The target is an ArsR family transcriptional regulator from Lachnospiraceae.

Target sequence: MEHIPSVEEMQTVAMAMKHLGDPVRLRIFWILCHHEVCVMELAEMTQMSSPAVSHHLRLLKTANLICSKRNGKEMYYRAYDSELVNFLHHTIEDIAKITCPQK

Starting nanobody binder, numbered sequentially along its chain: QVQLQESGGGLVQAGGSLRLSCAASGNIDSGYTMGWYRQAPGKERELVAGIRKYSGANYADSVKGRFTISRDNAKNTVYLQMNSLKPEDTAVYYCAVEPWVSGPKPDEDDYWGQGTQVTVSS

All structures here are computed, and the effect of each substitution is judged from a predicted interface, not measured.

## Trial 1: position 98

What does Glu98Arg do in the binder's CDR3? It is predicted to diminish binding greatly, so the starting design remains the incumbent, the best so far. Glu98 rests against the target's Lys69, whereas the variant yields no reliable bound structure. Placing a positive charge beside that lysine plausibly causes repulsion.

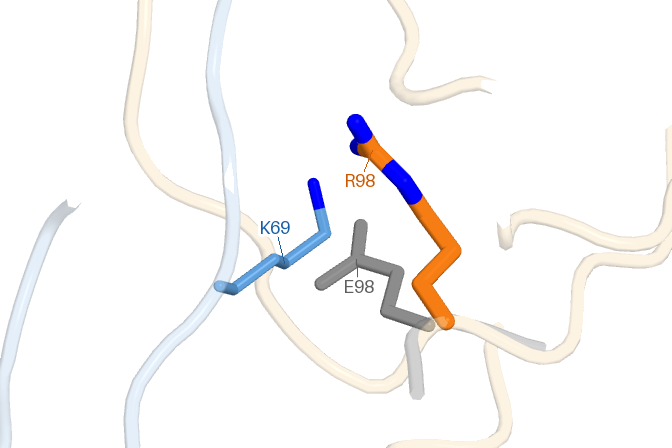
Glu98Arg is overlaid on the starting pose beside Lys69, with the old side chain gray, the new one orange and the target blue. Dashes in these pictures mark polar contacts in a single prediction; the text counts only contacts that most of the models share.

## Trial 2: position 52

How does Arg52Met fare in CDR2? Predicted binding is essentially unchanged, and the incumbent stays. Arg52 lies against the target's Arg78 and Asp81, bringing two positive charges close together. Methionine removes that repulsion but touches only Asp81, so the relief may be offset by lost packing.

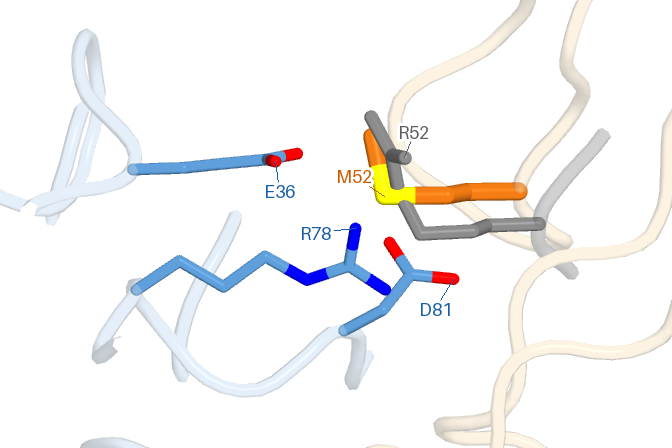
Arg52Met is shown with the target's Glu36, Arg78 and Asp81.

## Trial 3: positions 53 and 54

What comes of Lys53Arg + Tyr54Ala in CDR2? The variant is expected to be a weaker binder and is dropped. Both positions keep their backbone hydrogen bonds to the target's Asp81, but alanine cannot cover Asp81, Ser82 and Glu83 as the tyrosine ring does. That loss is a likely cause, though the substitutions are not tested separately.

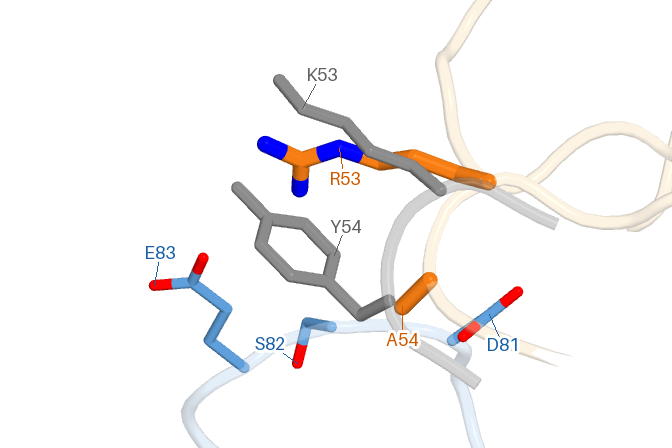
Lys53Arg + Tyr54Ala is shown with the target's Asp81, Ser82 and Glu83.

## Trial 4: positions 52 and 54

What about two lysines in CDR2, Arg52Lys + Tyr54Lys? The pair is predicted to be damaging and is not kept. Lys52 still holds a positive charge near the target's Arg78 and loses touch with Asp81. Lys54 forms a salt bridge with the target's Glu83 but gives up tyrosine's contact with Ser82. An exposed ion pair may be poor compensation for the lost packing.

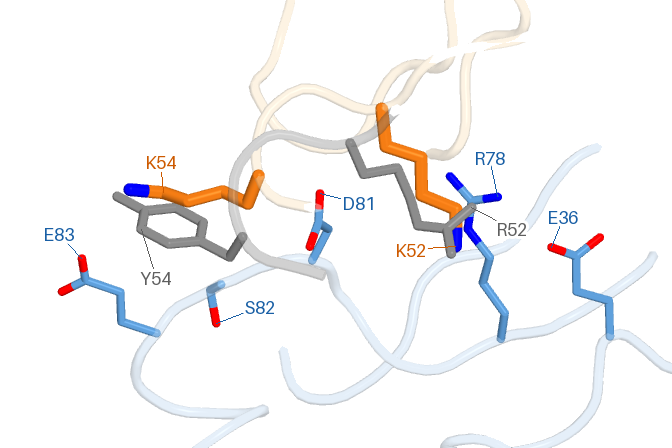
Arg52Lys + Tyr54Lys is shown with the target's Glu36, Arg78, Asp81, Ser82 and Glu83.

## Trial 5: position 99

Does Pro99Val in CDR3 make a difference? It is predicted to boost binding, and the variant becomes the incumbent. Both residues only graze the target's Ser68 and Lys69, and the binder's Glu98 even loses its contact with Lys69, so the contacts do not explain the gain. Releasing proline's backbone constraint may let the loop settle better.

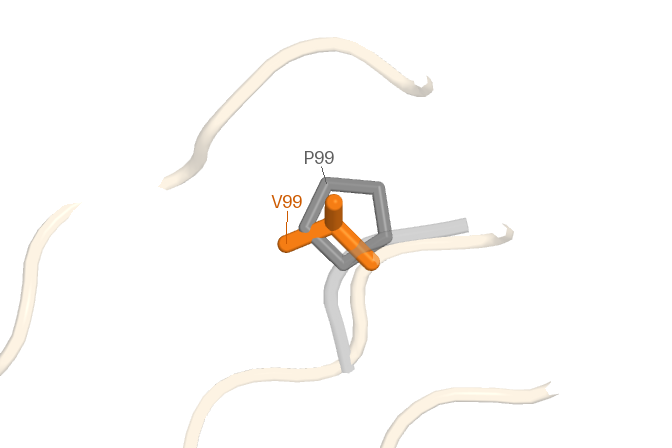
Pro99Val is shown with no target residue close enough to be drawn.

## Trial 6: positions 52 and 105

How does the binder respond to Arg52Ile + Lys105Pro? It is expected to be a much weaker binder, and the incumbent stands. Arg52 in CDR2 touches the target's Arg78 and Asp81, while Lys105 in CDR3 has no lasting target contact. With both replaced, the complex cannot be modelled with confidence. Branched isoleucine might fit poorly, or proline might distort CDR3, but the trial cannot tell which.

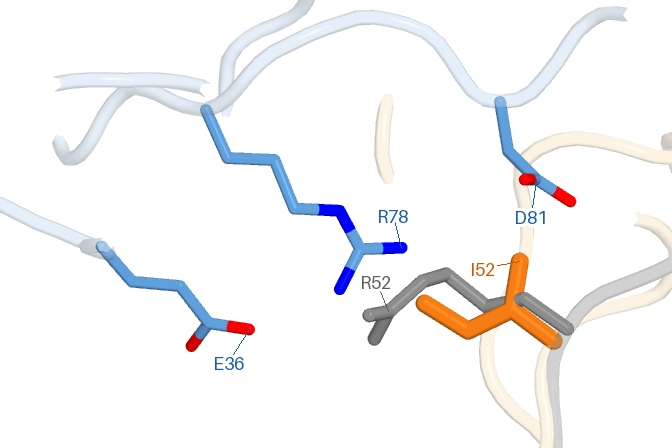
Arg52Ile is shown with the target's Glu36, Arg78 and Asp81.

## Trial 7: position 33

What is the effect of Thr33Lys in CDR1? It is predicted to be tolerated, with no real gain, and is not adopted. Threonine hydrogen bonds to the target's Arg78, whereas lysine forms a salt bridge with the target's Glu36. The binder's Gly31 also loses its backbone bond to Arg78, and its Tyr54 picks up the target's Asn86. Gains and losses appear to cancel.

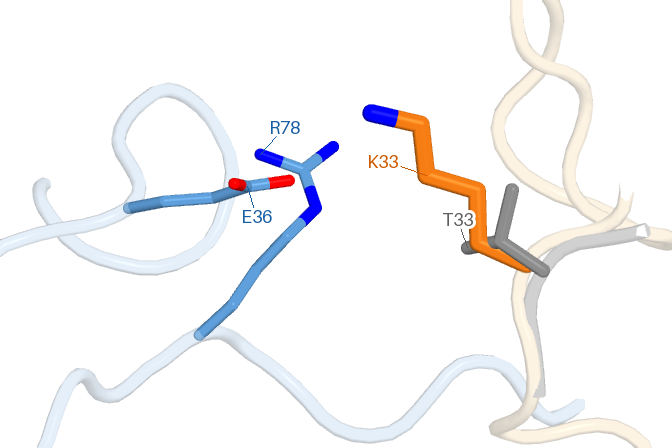
Thr33Lys is shown with the target's Glu36 and Arg78.

## Trial 8: positions 54 and 102

Where does Tyr54Arg + Ser102Gly lead? The pair is predicted to diminish binding sharply and is discarded. In CDR2, arginine keeps tyrosine's contacts with the target's Asp81, Ser82 and Glu83 and adds a salt bridge to Glu83. In CDR3, glycine gives up serine's hydrogen bond to the target's Asn64 and its packing against Tyr80. An emptied site and a looser loop could explain the decline, although Arg54 may share responsibility.

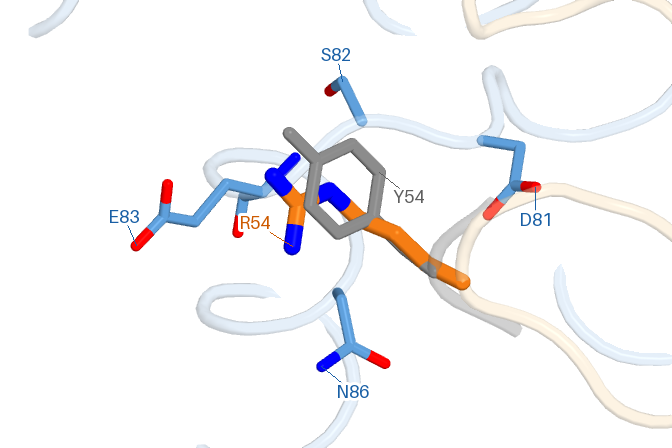
Tyr54Arg is shown with the target's Asp81, Ser82, Glu83 and Asn86.

## Trial 9: positions 30 and 99

What happens with Ser30Tyr + Val99Thr? Weaker binding is predicted, so the incumbent holds. In CDR1, Ser30 hydrogen bonds to the backbone of the target's Asp81, and tyrosine trades this for contact with Tyr80 and Ser82. In CDR3, threonine brushes the target's Ser68 and Lys69 just as valine does. Either the lost bond or the added polarity at position 99 could be the cost.

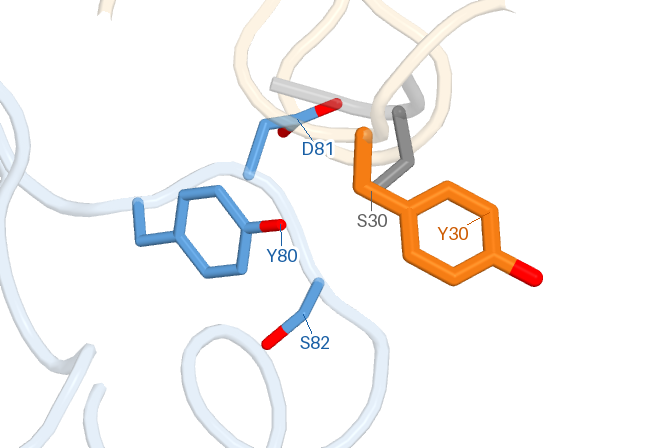
Ser30Tyr is shown with the target's Tyr80, Asp81 and Ser82.

## Trial 10: position 52

How does Arg52Leu compare with the incumbent? It is expected to be a stronger binder and takes over, with Val99 retained. Leucine keeps arginine's packing against the target's Arg78 and Asp81 without the like charge, and the binder's Tyr54 gains contact with the target's Asn86. Methionine also removed the charge but lost touch with Arg78, which suggests that shape matters as well as neutrality.

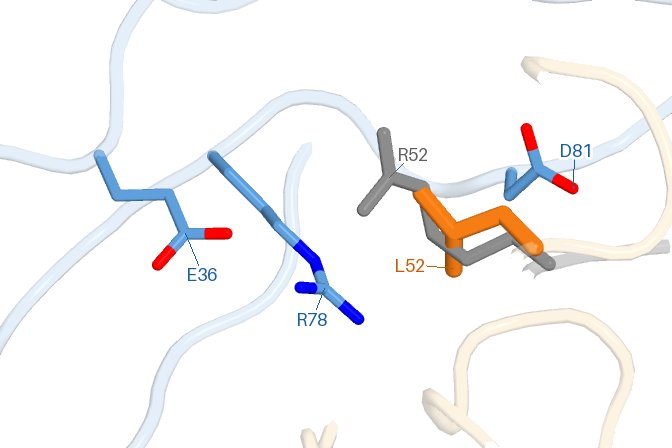
Arg52Leu is shown with the target's Glu36, Arg78 and Asp81.

## Trial 11: position 101

What does Val101Arg bring to CDR3? It is predicted to be damaging and is left behind. The backbone pairing with the target's Ser68 survives, and another hydrogen bond to Ser68 appears. However, the binder's neighboring Ser102 and Gly103 lose their bonds to the target's Asn64. The long, charged side chain seems to unsettle this stretch of the loop.

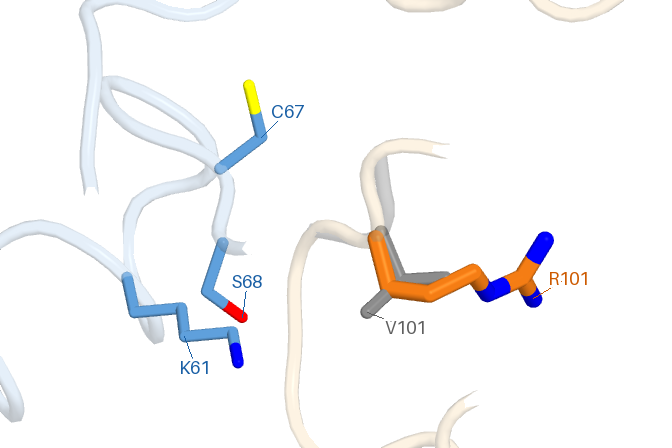
Val101Arg is shown with the target's Lys61, Cys67 and Ser68.

## Trial 12: position 55

Does Ser55Ala in CDR2 matter? It is predicted to be neutral, and the incumbent keeps its place. Serine hydrogen bonds to the target's Asp81 through both backbone and side chain, and alanine preserves only the backbone bond. The hydroxyl therefore appears dispensable.

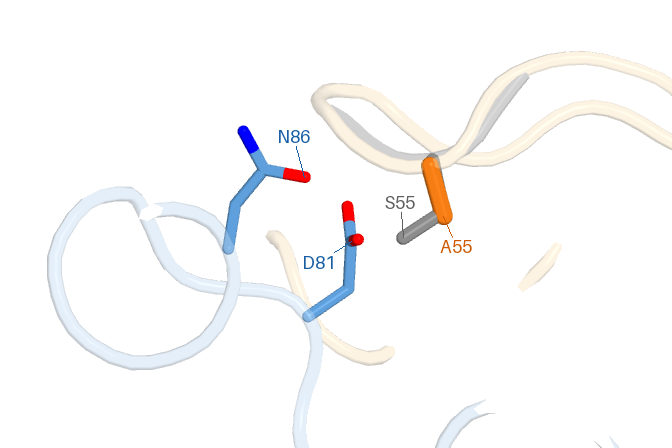
Ser55Ala is shown with the target's Asp81 and Asn86.

## Trial 13: position 29

What follows from Asp29Trp in CDR1? The substitution is predicted to diminish binding and is not carried forward. Aspartate sits against the target's Tyr80 and hydrogen bonds to it, while tryptophan finds no consistent partner. The large ring apparently sacrifices a well-placed polar contact without supplying any useful packing.

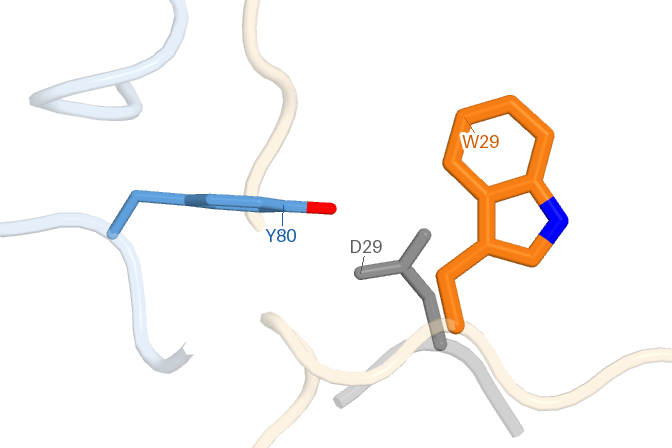
Asp29Trp is shown with the target's Tyr80.

## Trial 14: position 31

How does Gly31Phe play out in CDR1? It is predicted to be severely damaging, leaving the incumbent in place. The backbone of Gly31 hydrogen bonds to the target's Arg78, but with phenylalanine no dependable binding arrangement emerges. There may be no room for a ring, or the loop may need a backbone shape that glycine adopts most easily.

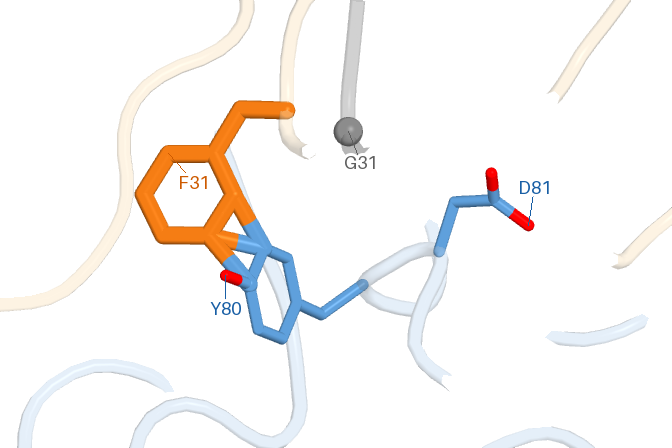
Gly31Phe is shown with the target's Tyr80 and Asp81.

## Trial 15: positions 54 and 57

What is the result of Tyr54Met + Ala57Ile in CDR2? The variant is expected to be a far weaker binder and is set aside. Methionine retains the contacts with the target's Asp81, Ser82 and Glu83 but misses Asn86. Position 57 has no persistent target contact with either residue. So small a change hardly explains so large a decline, which may reflect the missing flat ring or crowding within the binder by isoleucine.

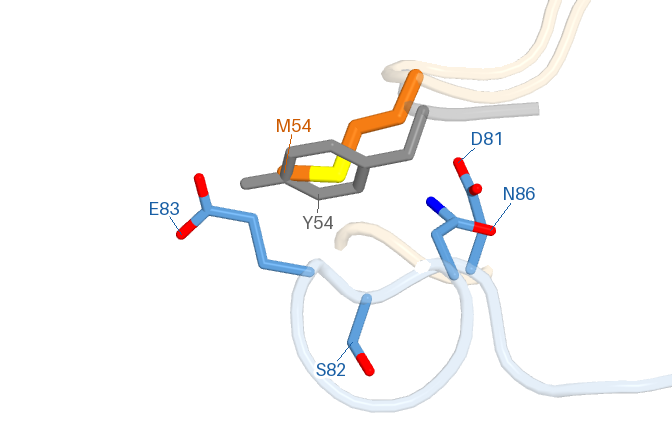
Tyr54Met is shown with the target's Asp81, Ser82, Glu83 and Asn86.

## Trial 16: positions 55 and 102

What does Ser55Arg + Ser102Ile do? The pair is predicted to be advantageous, and both substitutions enter the incumbent. In CDR2, Arg55 keeps the backbone bond to the target's Asp81 and replaces serine's side-chain bond by reaching the target's Cys33, touching it and hydrogen bonding to its backbone.

In CDR3, Ile102 loses serine's hydrogen bond to the target's Asn64 but lays a larger nonpolar surface against Asn64, Cys67 and Tyr80. The binder's Gly103 gains a backbone bond to the target's Lys61, and its Asp107 gains contact with Met75. Longer reach and fuller packing may both help, but neither substitution can be credited alone.

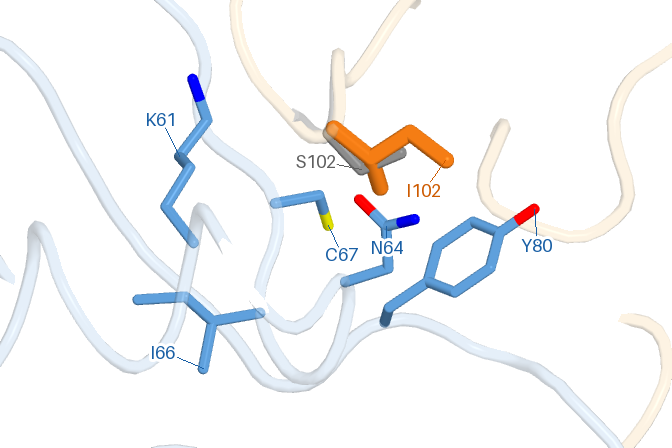
Ser102Ile is shown with the target's Lys61, Asn64, Ile66, Cys67 and Tyr80.

## Trial 17: positions 52 and 101

How does Leu52Arg + Val101Glu turn out? A large loss of binding is predicted, and the incumbent is unchanged. Arg52 restores the like charge beside the target's Arg78, undoing the substitution of trial 10. Glu101 keeps the backbone pairing with the target's Ser68, but the binder's Ile102, Gly103 and Asp107 lose contacts with the target's Cys67, Asn64 and Met75, respectively. New hydrogen bonds to the target's Lys69, Tyr80 and His89 apparently fail to make up for the repulsion and the disturbed CDR3.

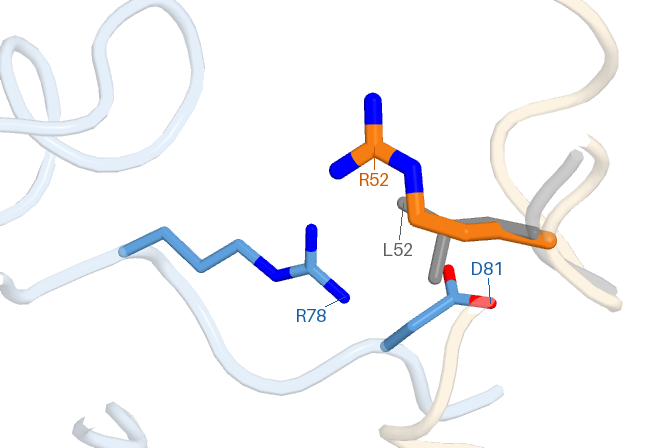
Leu52Arg is shown with the target's Arg78 and Asp81.

## What this target wants

The best design comes from trial 16 and carries Arg52Leu + Ser55Arg + Pro99Val + Ser102Ile. Its interface is modelled with confidence, and it is expected to be a much stronger binder than the starting design.

Final sequence: QVQLQESGGGLVQAGGSLRLSCAASGNIDSGYTMGWYRQAPGKERELVAGILKYRGANYADSVKGRFTISRDNAKNTVYLQMNSLKPEDTAVYYCAVEVWVIGPKPDEDDYWGQGTQVTVSS

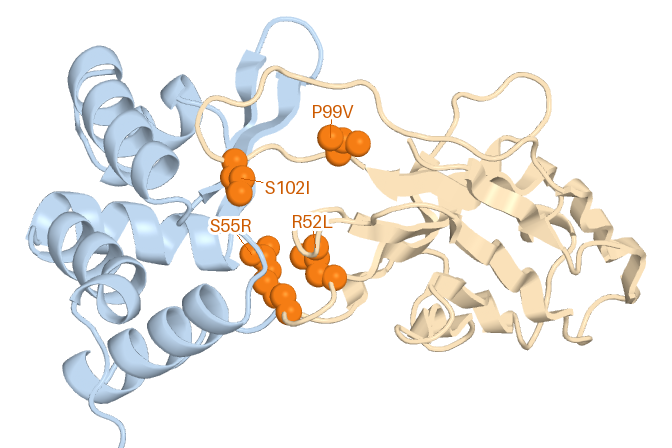
The final complex shows the target in pale blue, the binder in pale orange and the side chains that differ from the start as orange spheres.

Around the target's Arg78, Tyr80 and Asp81, the predictions favor small CDR1 residues that make hydrogen bonds, namely Asp29, Ser30, Gly31 and Thr33, although position 33 also accepts lysine. In CDR2 they favor neutral leucine at 52 against Arg78, and backbone bonds from positions 53 to 55 to Asp81. Tyrosine appears to suit position 54, spreading over the target's Asp81 to Glu83 and Asn86. Every variant replacing it is predicted to be weaker, though each carries a second substitution.

In CDR3, the binder's Trp100 spans the target's Glu36, Cys67 to Lys69 and Tyr76 to Arg78, while Asp107 and Asp110 form salt bridges with the target's Arg70 and Lys69. These look like anchors, but none is varied here. The predictions favor valine at 99 and 101, with the backbone of 101 paired to the target's Ser68 and that of Gly103 bonded to Lys61 and Asn64. They also favor nonpolar Ile102 against the target's Cys67 and Tyr80, in combination with Arg55 reaching Cys33.

The predictions argue against positive charge at binder positions 52 and 98, beside the target's Arg78 and Lys69, against bulky rings at 29 and 31, and against charged side chains at 101. No variant that adds a salt bridge comes out ahead, so they favor well-fitted packing and intact backbone hydrogen bonds over extra ion pairs.